# Side-chain swaps in a minibinder against a plasmid antidote protein

Target, the plasmid maintenance system antidote protein from Sphingobacteriaceae: MFEKLSILKGLHPGFFLEHELKKKKLSKRQFALSLSEHPQTIGAITKGNRDMNTALSLRIEEALGLEEGFLMMLQVFYDIKKNKEKQKSKPDLSVFSTTLFWDTKIENIDWSLHKKFIVSRVLEYGNEKEKQEILSFYGKDAIEKLTPKTFYKRPTSLNGINII

Starting minibinder, 67 residues: DSRARRILRIFRFMLRQGASLAVLRRFLERVRREIEEARRAGEDPEEIRRMRRMARYIEREIERRAQ

Predicted starting complex, target first:
């Protein structure tokens, strides 16, 4: 059991739950009902779309013969991993010309805090490769929300990026 | 079994596994969020008080280990 903690570290605990249910040949619906829990809740957890709380994790552990705390410790490892990915996430810095961000060192940019400024700079002055990197990093929907139509101008150098 | 005792059992498991201060602090954040959710849902005020007392105990244990 405990050696599995290091192997499973960073995975959503629901993926472990799904594996255990499959191994025991238990359906998600039957398992949920045996816990007096909604099948939707167990389904969402096994897909990684919903977190376990402390009470539910203990009930699942008891039902599956797992040591108390095992699933919640996996949940906490997953929470830490996700938080690190959010806070440390940055685009491929090698794509960007140092002249594009002339007013700062590219290594010092907080890509989360300054989204609107960064998107505006890259869309106005960036080449196609730089624009595609920003689109990939932030996502098309997020960029469209950051560049409202009153702020958006017809770009002379944007081909297919953020026009639609 | 009370929700506070359930939280304590999980905390003790994490200690037995040698959980880092980062893991213990993240668990405490989760406990605090669950307390607030329970308060907003109008759950038993006595249980919420017990959970808050447990969160303070966990916080003190983390601080003692951080020294």
């Amino acid at each position: 059991m405990f050696e599995k903690l290091s192997i499973l570290k960073g995975l959503h605990p629901g993926f472990f739950l799904e594996h255990e249910l499959k191994k025991k040949k238990l359906s998600k619906r039957q398992f949920a009902l045996s816990l007096s829990e909604h099948p939707q809740t167990i389904g969402a957890i096994t897909k990684g779309n919903r977190d376990m709380n402390t009470a539910l994790s203990l009930r699942i552990e008891e039902a599956l013969g797992l040591e108390e705390g095992f699933l919640m410790m996996l949940q906490v490892f997953y929470d830490i991993k996700k938080n690190k990915e959010k806070q440390k996430s940055k685009p491929d810095l090698s794509v960007f010309s140092t002249t594009l961000f002339w007013d700062t060192k590219i290594e010092n940019i907080d890509w989360s805090l300054h989204k609107k400024f960064i998107v505006s700079r890259v869309l106005e002055y960036g080449n196609e490769k730089e624009k595609q990197e920003i689109l990939s990093f932030y996502g098309k929907d997020a960029i469209e929300k950051l560049t409202p139509k009153t702020f958006y101008k017809r770009p002379t150098s944007l081909n297919g990026i953020n026009i639609i | 079994d009370s929700r506070a005792r359930r939280i304590l059992r999980i905390f003790r498991f994490m200690l037995r596994q040698g959980a880092s201060l980062a893991v213990l602090r993240r668990f405490l954040e989760r406990v605090r969020r669950e307390i607030e959710e329970a308060r907003r849902a109008g759950e038993d005020p006595e249980e919420i008080r017990r959970m808050r007392r447990m969160a303070r105990y966990i916080e003190r244990e983390i601080e003692r280990r951080a020294q």

The target site had a hydrophobic, mostly helical centre formed by Leu58, Met72, Met73, Val76, Phe77 and Ile80. Around it lay polar Asn53 and Thr54 and acidic Asp51, Glu67, Glu68 and Asp79. The binder approached with Ile10, Phe13 and Met14 on helix 1 and Val23, Arg26, Phe27, Arg30 and Glu34 on helix 2, among others.

Every structure and binding outcome here came from computation rather than experiment. Each variant was built from, and compared with, the best design so far, called the incumbent.

## Q17M/F27Y

For Q17M/F27Y, tighter binding was computed. Binder Met17 kept glutamine's contacts with target Leu5 and Met73 but lost Phe2, while Tyr27 stayed against target Met72 and Val76 and left Thr54. Binder Arg30 also settled against its salt-bridge partner, target Asp51. These small shifts did not clearly explain the gain. Both swaps were carried forward.

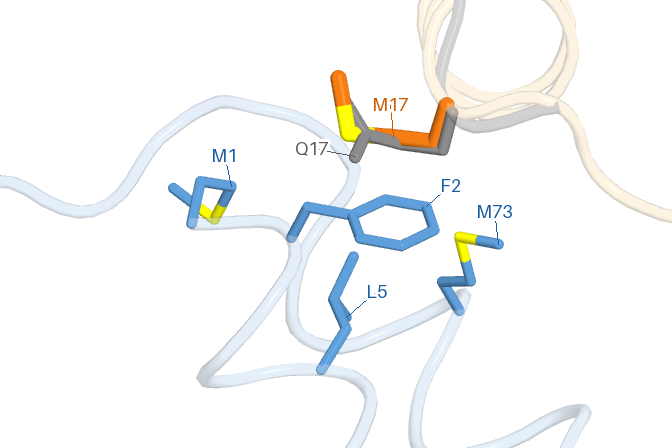
Q17M beside target Met1, Phe2, Leu5 and Met73, with the old side chain gray, the new one orange and target residues blue. Throughout, dashed lines are the polar contacts of just the one model drawn; the text follows the consensus of the predictions, so the two can differ.

## M17W/A22F/Y27I

With M17W/A22F/Y27I applied, predicted binding fell sharply, and the incumbent stayed. The complex could not be modelled reliably, leaving the new contacts unknown. Tryptophan may have crowded target Leu5 and Met73, or isoleucine may have fallen short of target Met72 and Val76, where the tyrosine had rested.

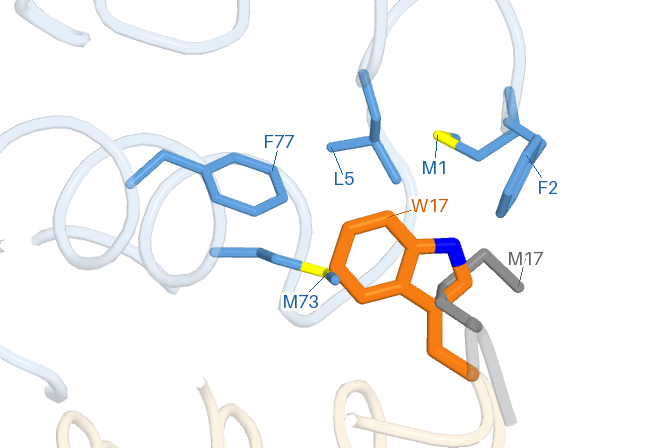
M17W overlaid on the incumbent's pose, near target Phe2, Leu5, Met73 and Phe77.

## A22F/E34Q

The A22F/E34Q variant showed far poorer predicted binding and was dropped, with no dependable placement on the target. Binder Ala22 had only grazed target Ile80, whereas Glu34 had hydrogen-bonded to both the backbone and side chain of target Thr54. A neutral amide might accept those bonds less well than a carboxylate, although the added phenylalanine could also have contributed.

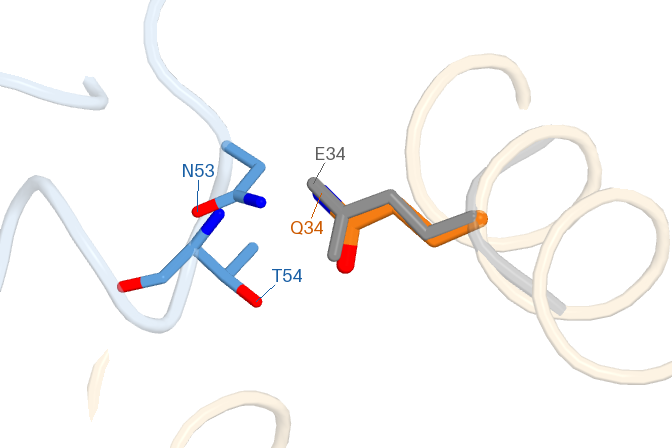
E34Q overlaid on the incumbent's pose, beside target Asn53 and Thr54.

## F13R/V23E

After F13R/V23E, the interface was predicted to be much less stable, and neither swap was kept. Binder Phe13 had lain along target residues Glu67 to Phe70 and against Met73, while Val23 had met target Val76 and Phe77. No trustworthy structure emerged, but burying charges in place of these nonpolar groups would probably carry a steep desolvation cost.

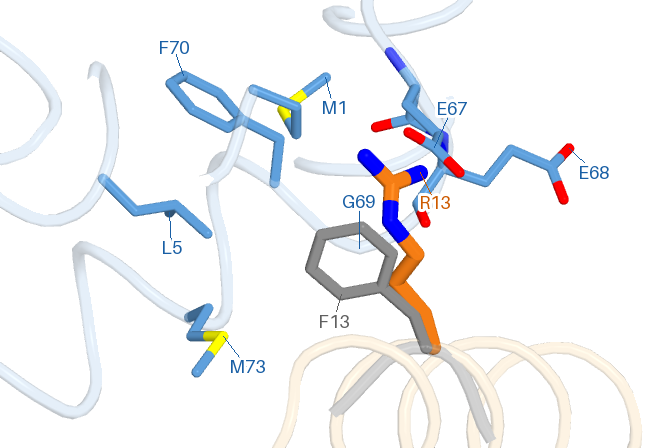
F13R overlaid on the incumbent's pose, with target Glu67 to Phe70 and Met73.

## I10W/M17Y/Y27I

The I10W/M17Y/Y27I variant showed greatly reduced binding in the prediction and was discarded. Its position on the target was uncertain. Binder Ile10 had nestled among target Thr54, Leu58, Gly69 and Met72, a space possibly too small for tryptophan. Adding a ring at position 17 and removing one at 27 were alternative explanations.

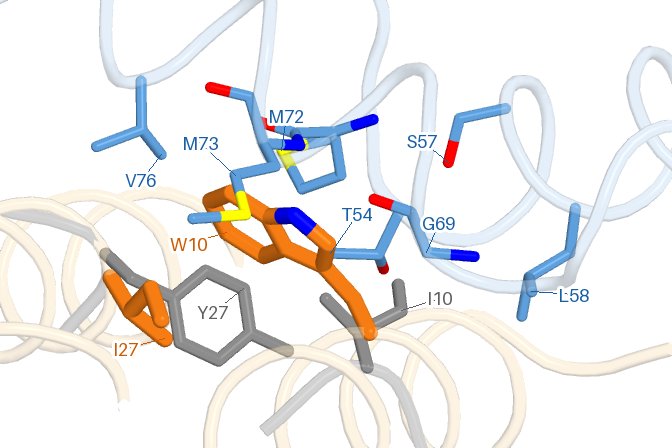
I10W and Y27I overlaid on the incumbent's pose, near target Thr54, Leu58, Met72 and Val76.

## M17Q/R26N

Much tighter binding was computed for M17Q/R26N, which became the incumbent. The restored Gln17 touched target Leu5 and Met73, as methionine had. Binder Arg26 had stretched across target Val76, Asp79, Ile80 and Asn83, whereas Asn26 rested on Ile80 and hydrogen-bonded to Asn83. A shorter side chain may have cost less flexibility to hold in place, but the two swaps were not tested separately.

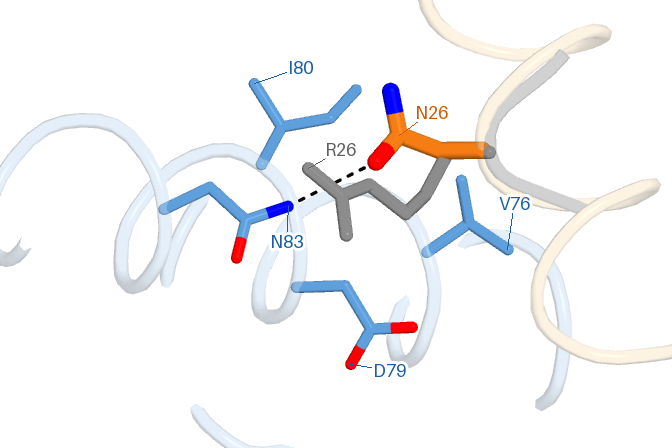
R26N with target Val76, Asp79, Ile80 and Asn83.

## I10V/R30K

Applying I10V/R30K lowered predicted binding, so the incumbent stood. Binder Arg30 had formed salt bridges with target Asp51 and Asp79 and a hydrogen bond to the Met52 backbone. Of these, Lys30 kept only the Asp79 bridge, plausibly because an amine cannot span partners as a broad guanidinium group can. Binder Val10 also lost contact with target Thr54, and binder Met14 with target Val76.

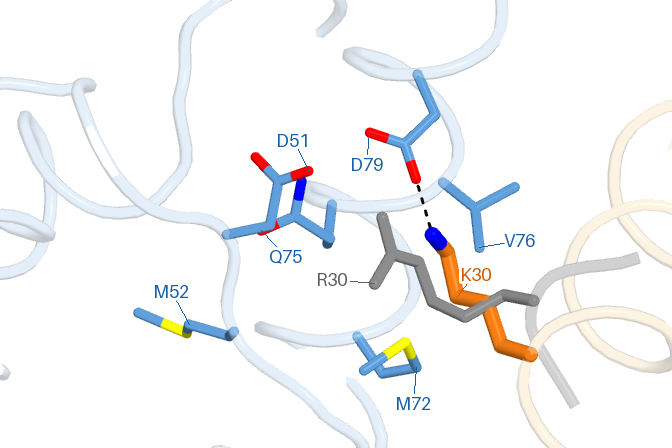
R30K among target Asp51, Met52, Met72, Gln75, Val76 and Asp79.

## Q17Y/A22I/Y27M

The interface after Q17Y/A22I/Y27M was expected to be far less stable, and the variant was set aside. Its modelled arrangement was too uncertain to read contacts from. Flexible methionine may have been a poor substitute for the flat ring against target Met72 and Val76, though the larger residues at binder positions 17 and 22 could have shared responsibility.

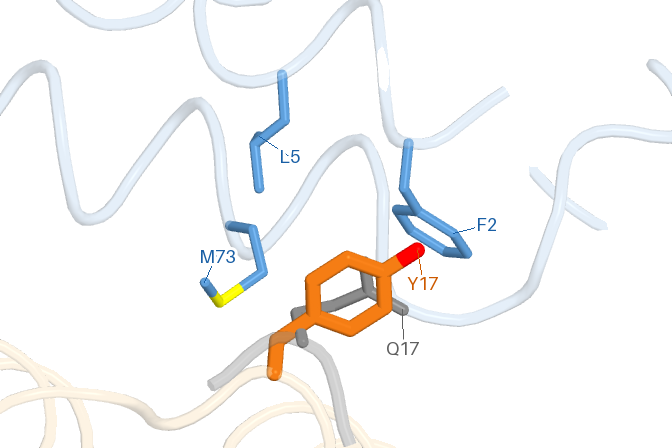
Q17Y near target Phe2, Leu5 and Met73.

## M14W/A22M

The M14W/A22M variant showed much poorer computed binding and was not retained. Binder Met14 had occupied the centre of the site, against target Met72, Met73 and Val76, while Ala22 sat at the edge. An oversized indole in the centre was a plausible cause, but there was no reliable complex to confirm it.

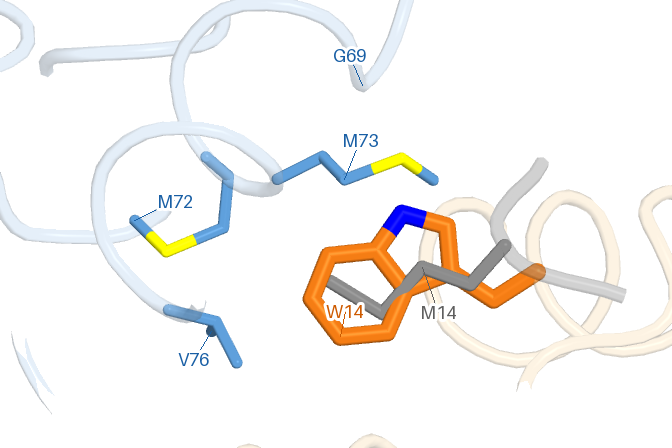
M14W beside target Gly69, Met72, Met73 and Val76.

## R6L/I10H/R33N

The R6L/I10H/R33N variant showed sharply reduced predicted binding and was rejected. Binder Leu6 added target Thr54 and Ala55 to the existing Leu58 contact, but His10 lost target Leu58 and Gly69. Asn33 gave up arginine's faint contact with target Asp79, and binder Met14 parted from target Val76. A polar ring may have suited the largely hydrophobic surroundings of position 10 poorly.

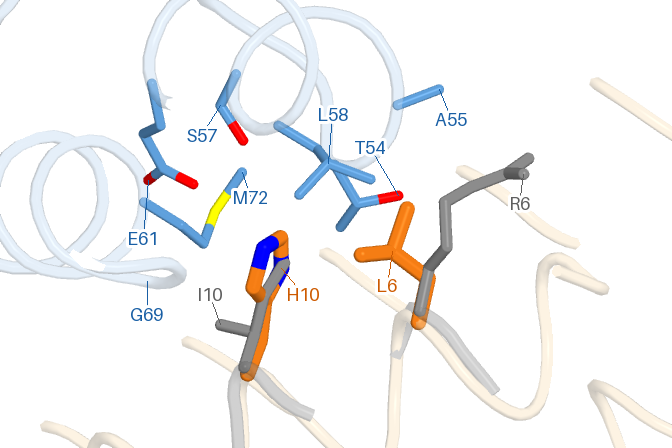
I10H and R6L with target Thr54, Ala55, Leu58, Gly69 and Met72.

## I10N/M14T/R30Y

For I10N/M14T/R30Y, far weaker binding was computed, leaving the incumbent in place. No convincing bound structure was found. The swaps put small polar groups where binder Ile10 and Met14 had flanked target Met72, and removed the charge that bridged target Asp51 and Asp79. Any of these could have been costly.

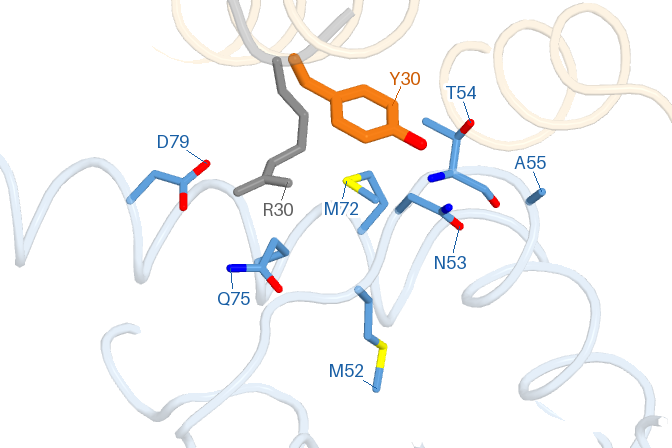
R30Y overlaid on the incumbent's pose, near target Met52, Met72, Gln75 and Asp79.

## R6F/E34Q

When R6F/E34Q was applied, predicted binding dropped steeply, and both swaps were abandoned. The binder could not be placed with certainty. Its Arg6 had leaned on target Leu58, and the effect of a ring there was unknown. A second large loss involving E34Q suggested, without proving, that the carboxylate's hydrogen bonds to target Thr54 mattered.

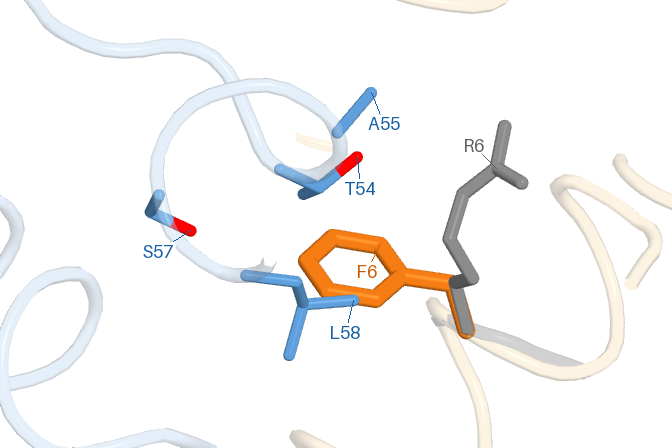
R6F overlaid on the incumbent's pose, near target Thr54, Ala55, Ser57 and Leu58.

## R6Q/M14F/N26A

After R6Q/M14F/N26A, the interface was predicted to be more stable, making this the incumbent. Binder Gln6 reached target Ala55 as well as Leu58. Phe14 met target Met72, Met73 and Val76 as methionine had, perhaps filling the space better, and Ala26 kept target Ile80 without the hydrogen bond to Asn83.

Neighbours shifted too. Binder Tyr27 gained a hydrogen bond to target Thr54, which binder Ile7 now touched, and Gln17 reached target Met1. Binder Ile10 left target Thr54 and Gly69, and Arg9 no longer lay against target Glu68, though their salt bridge remained. No single swap could be credited.

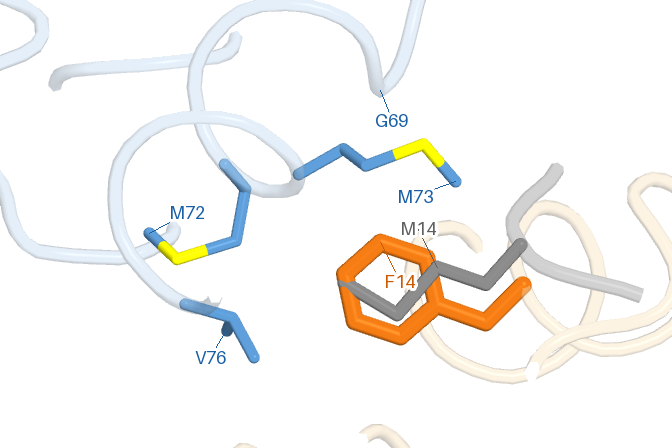
M14F with target Gly69, Met72, Met73 and Val76.

## A26L/R30H

The A26L/R30H variant showed far poorer modelled binding and was dropped. Binder Leu26 touched target Ile80, as alanine had. His30 preserved the hydrogen bond to the target Met52 backbone but lost the salt bridges to Asp51 and Asp79. Contacts also shifted along binder helix 1, yet the likeliest cause was that short, mostly neutral histidine left those acids unpaired.

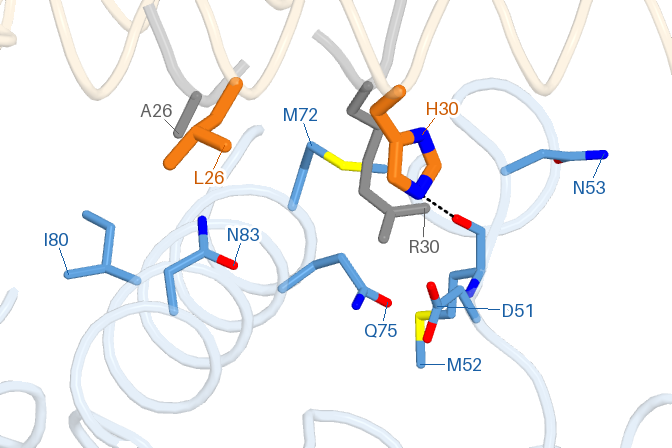
R30H and A26L near target Asp51, Met52, Met72, Gln75 and Ile80.

## I10V/F14I/Y27M

The I10V/F14I/Y27M variant showed greatly reduced predicted binding, and the incumbent held. Although binder Val10 picked up target Thr54 and Gly69, Ile14 lost target Val76. Met27 merely brushed that valine, giving up both target Met72 and the hydrogen bond to Thr54. Removing both rings probably left the hydrophobic centre poorly covered.

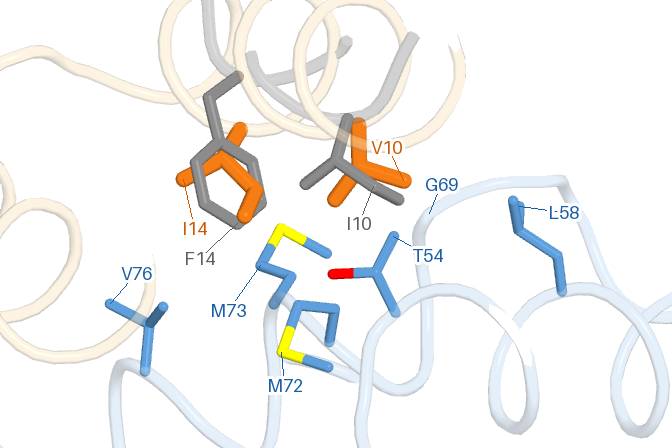
I10V and F14I with target Thr54, Leu58, Gly69, Met72, Met73 and Val76.

## Q17V/A22W

Essentially unaltered binding was computed for Q17V/A22W, so it was not adopted. Binder Val17 kept target Met73 and traded Met1 for Phe2, while Trp22 lay against target Ile80 and Lys84. That so large a residue fitted suggested that bulk at position 22 had not by itself caused the earlier losses.

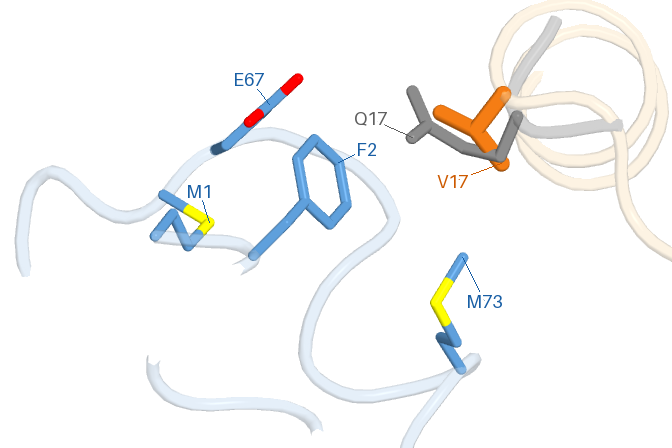
Q17V beside target Met1, Phe2, Glu67 and Met73.

## I10V/A22E/I35A

With I10V/A22E/I35A applied, predicted binding stayed about flat, and the incumbent remained. Binder Val10 kept target Leu58 and Met72 and added Thr54, while Glu22 formed a salt bridge with target Lys84. Binder position 35 made no lasting target contact before or after. Unless the other swaps masked a cost, valine was tolerated at position 10, pointing to its companion swaps in the earlier I10V losses.

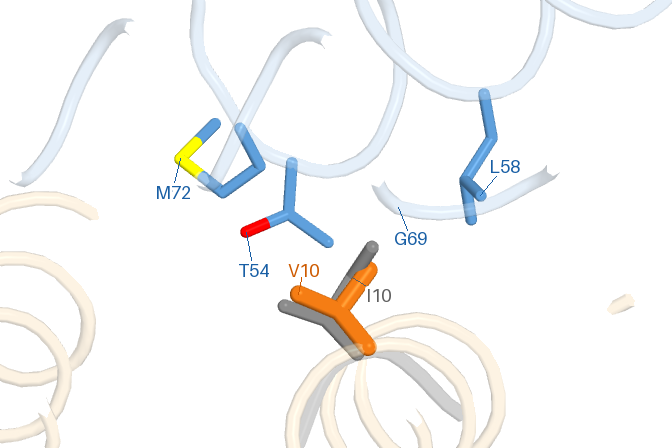
I10V among target Thr54, Leu58, Gly69 and Met72.

## The resulting design: R6Q/M14F/R26A/F27Y

Best design overall: DSRARQILRIFRFFLRQGASLAVLRAYLERVRREIEEARRAGEDPEEIRRMRRMARYIEREIERRAQ

This design arose from the R6Q/M14F/N26A variant and inherited Tyr27, with position 17 back at its original glutamine. Its predicted binding was far better than that of the starting design, and its interface was modelled with confidence.

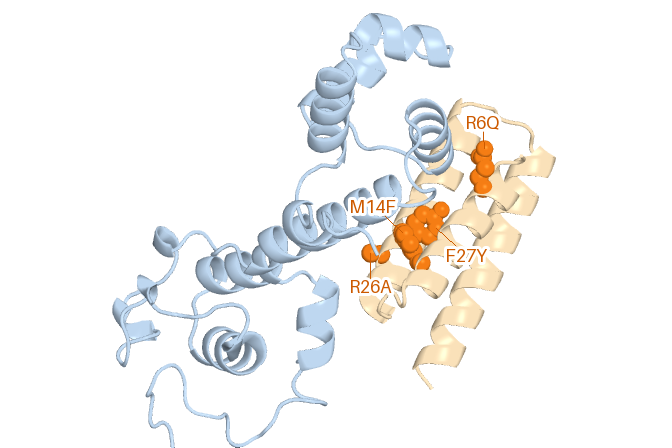
The final complex, with the target pale blue, the binder pale orange and side chains that differ from the start as orange spheres.

## What this target wants from a binder

Because swaps always came in groups, the preferences at individual positions are inferences. The predictions favored a nonpolar core over target Leu58, Met72, Met73, Val76 and Phe77. The binder supplied it with isoleucine or valine at position 10, phenylalanine at 13 and 14, valine at 23, and a tyrosine at 27 that could also hydrogen-bond to target Thr54.

Beside this core, they favored two charged anchors: binder Arg30, spanning target Asp51, Asp79 and the Met52 backbone, and binder Glu34, bonded to target Thr54. The best design had glutamine at 6 and 17, and compact asparagine or alanine at 26 accompanied gains. Peripheral position 22 accepted bulk or charge, but its extra contacts brought no evident benefit.

The predictions argued against charges at binder positions 13 and 23, polar or very large residues at 10 and 14, and aromatic rings at 17. Above all, they favored keeping the ring at 27, the arginine at 30 and the glutamate at 34, since every variant that removed one of them fared worse.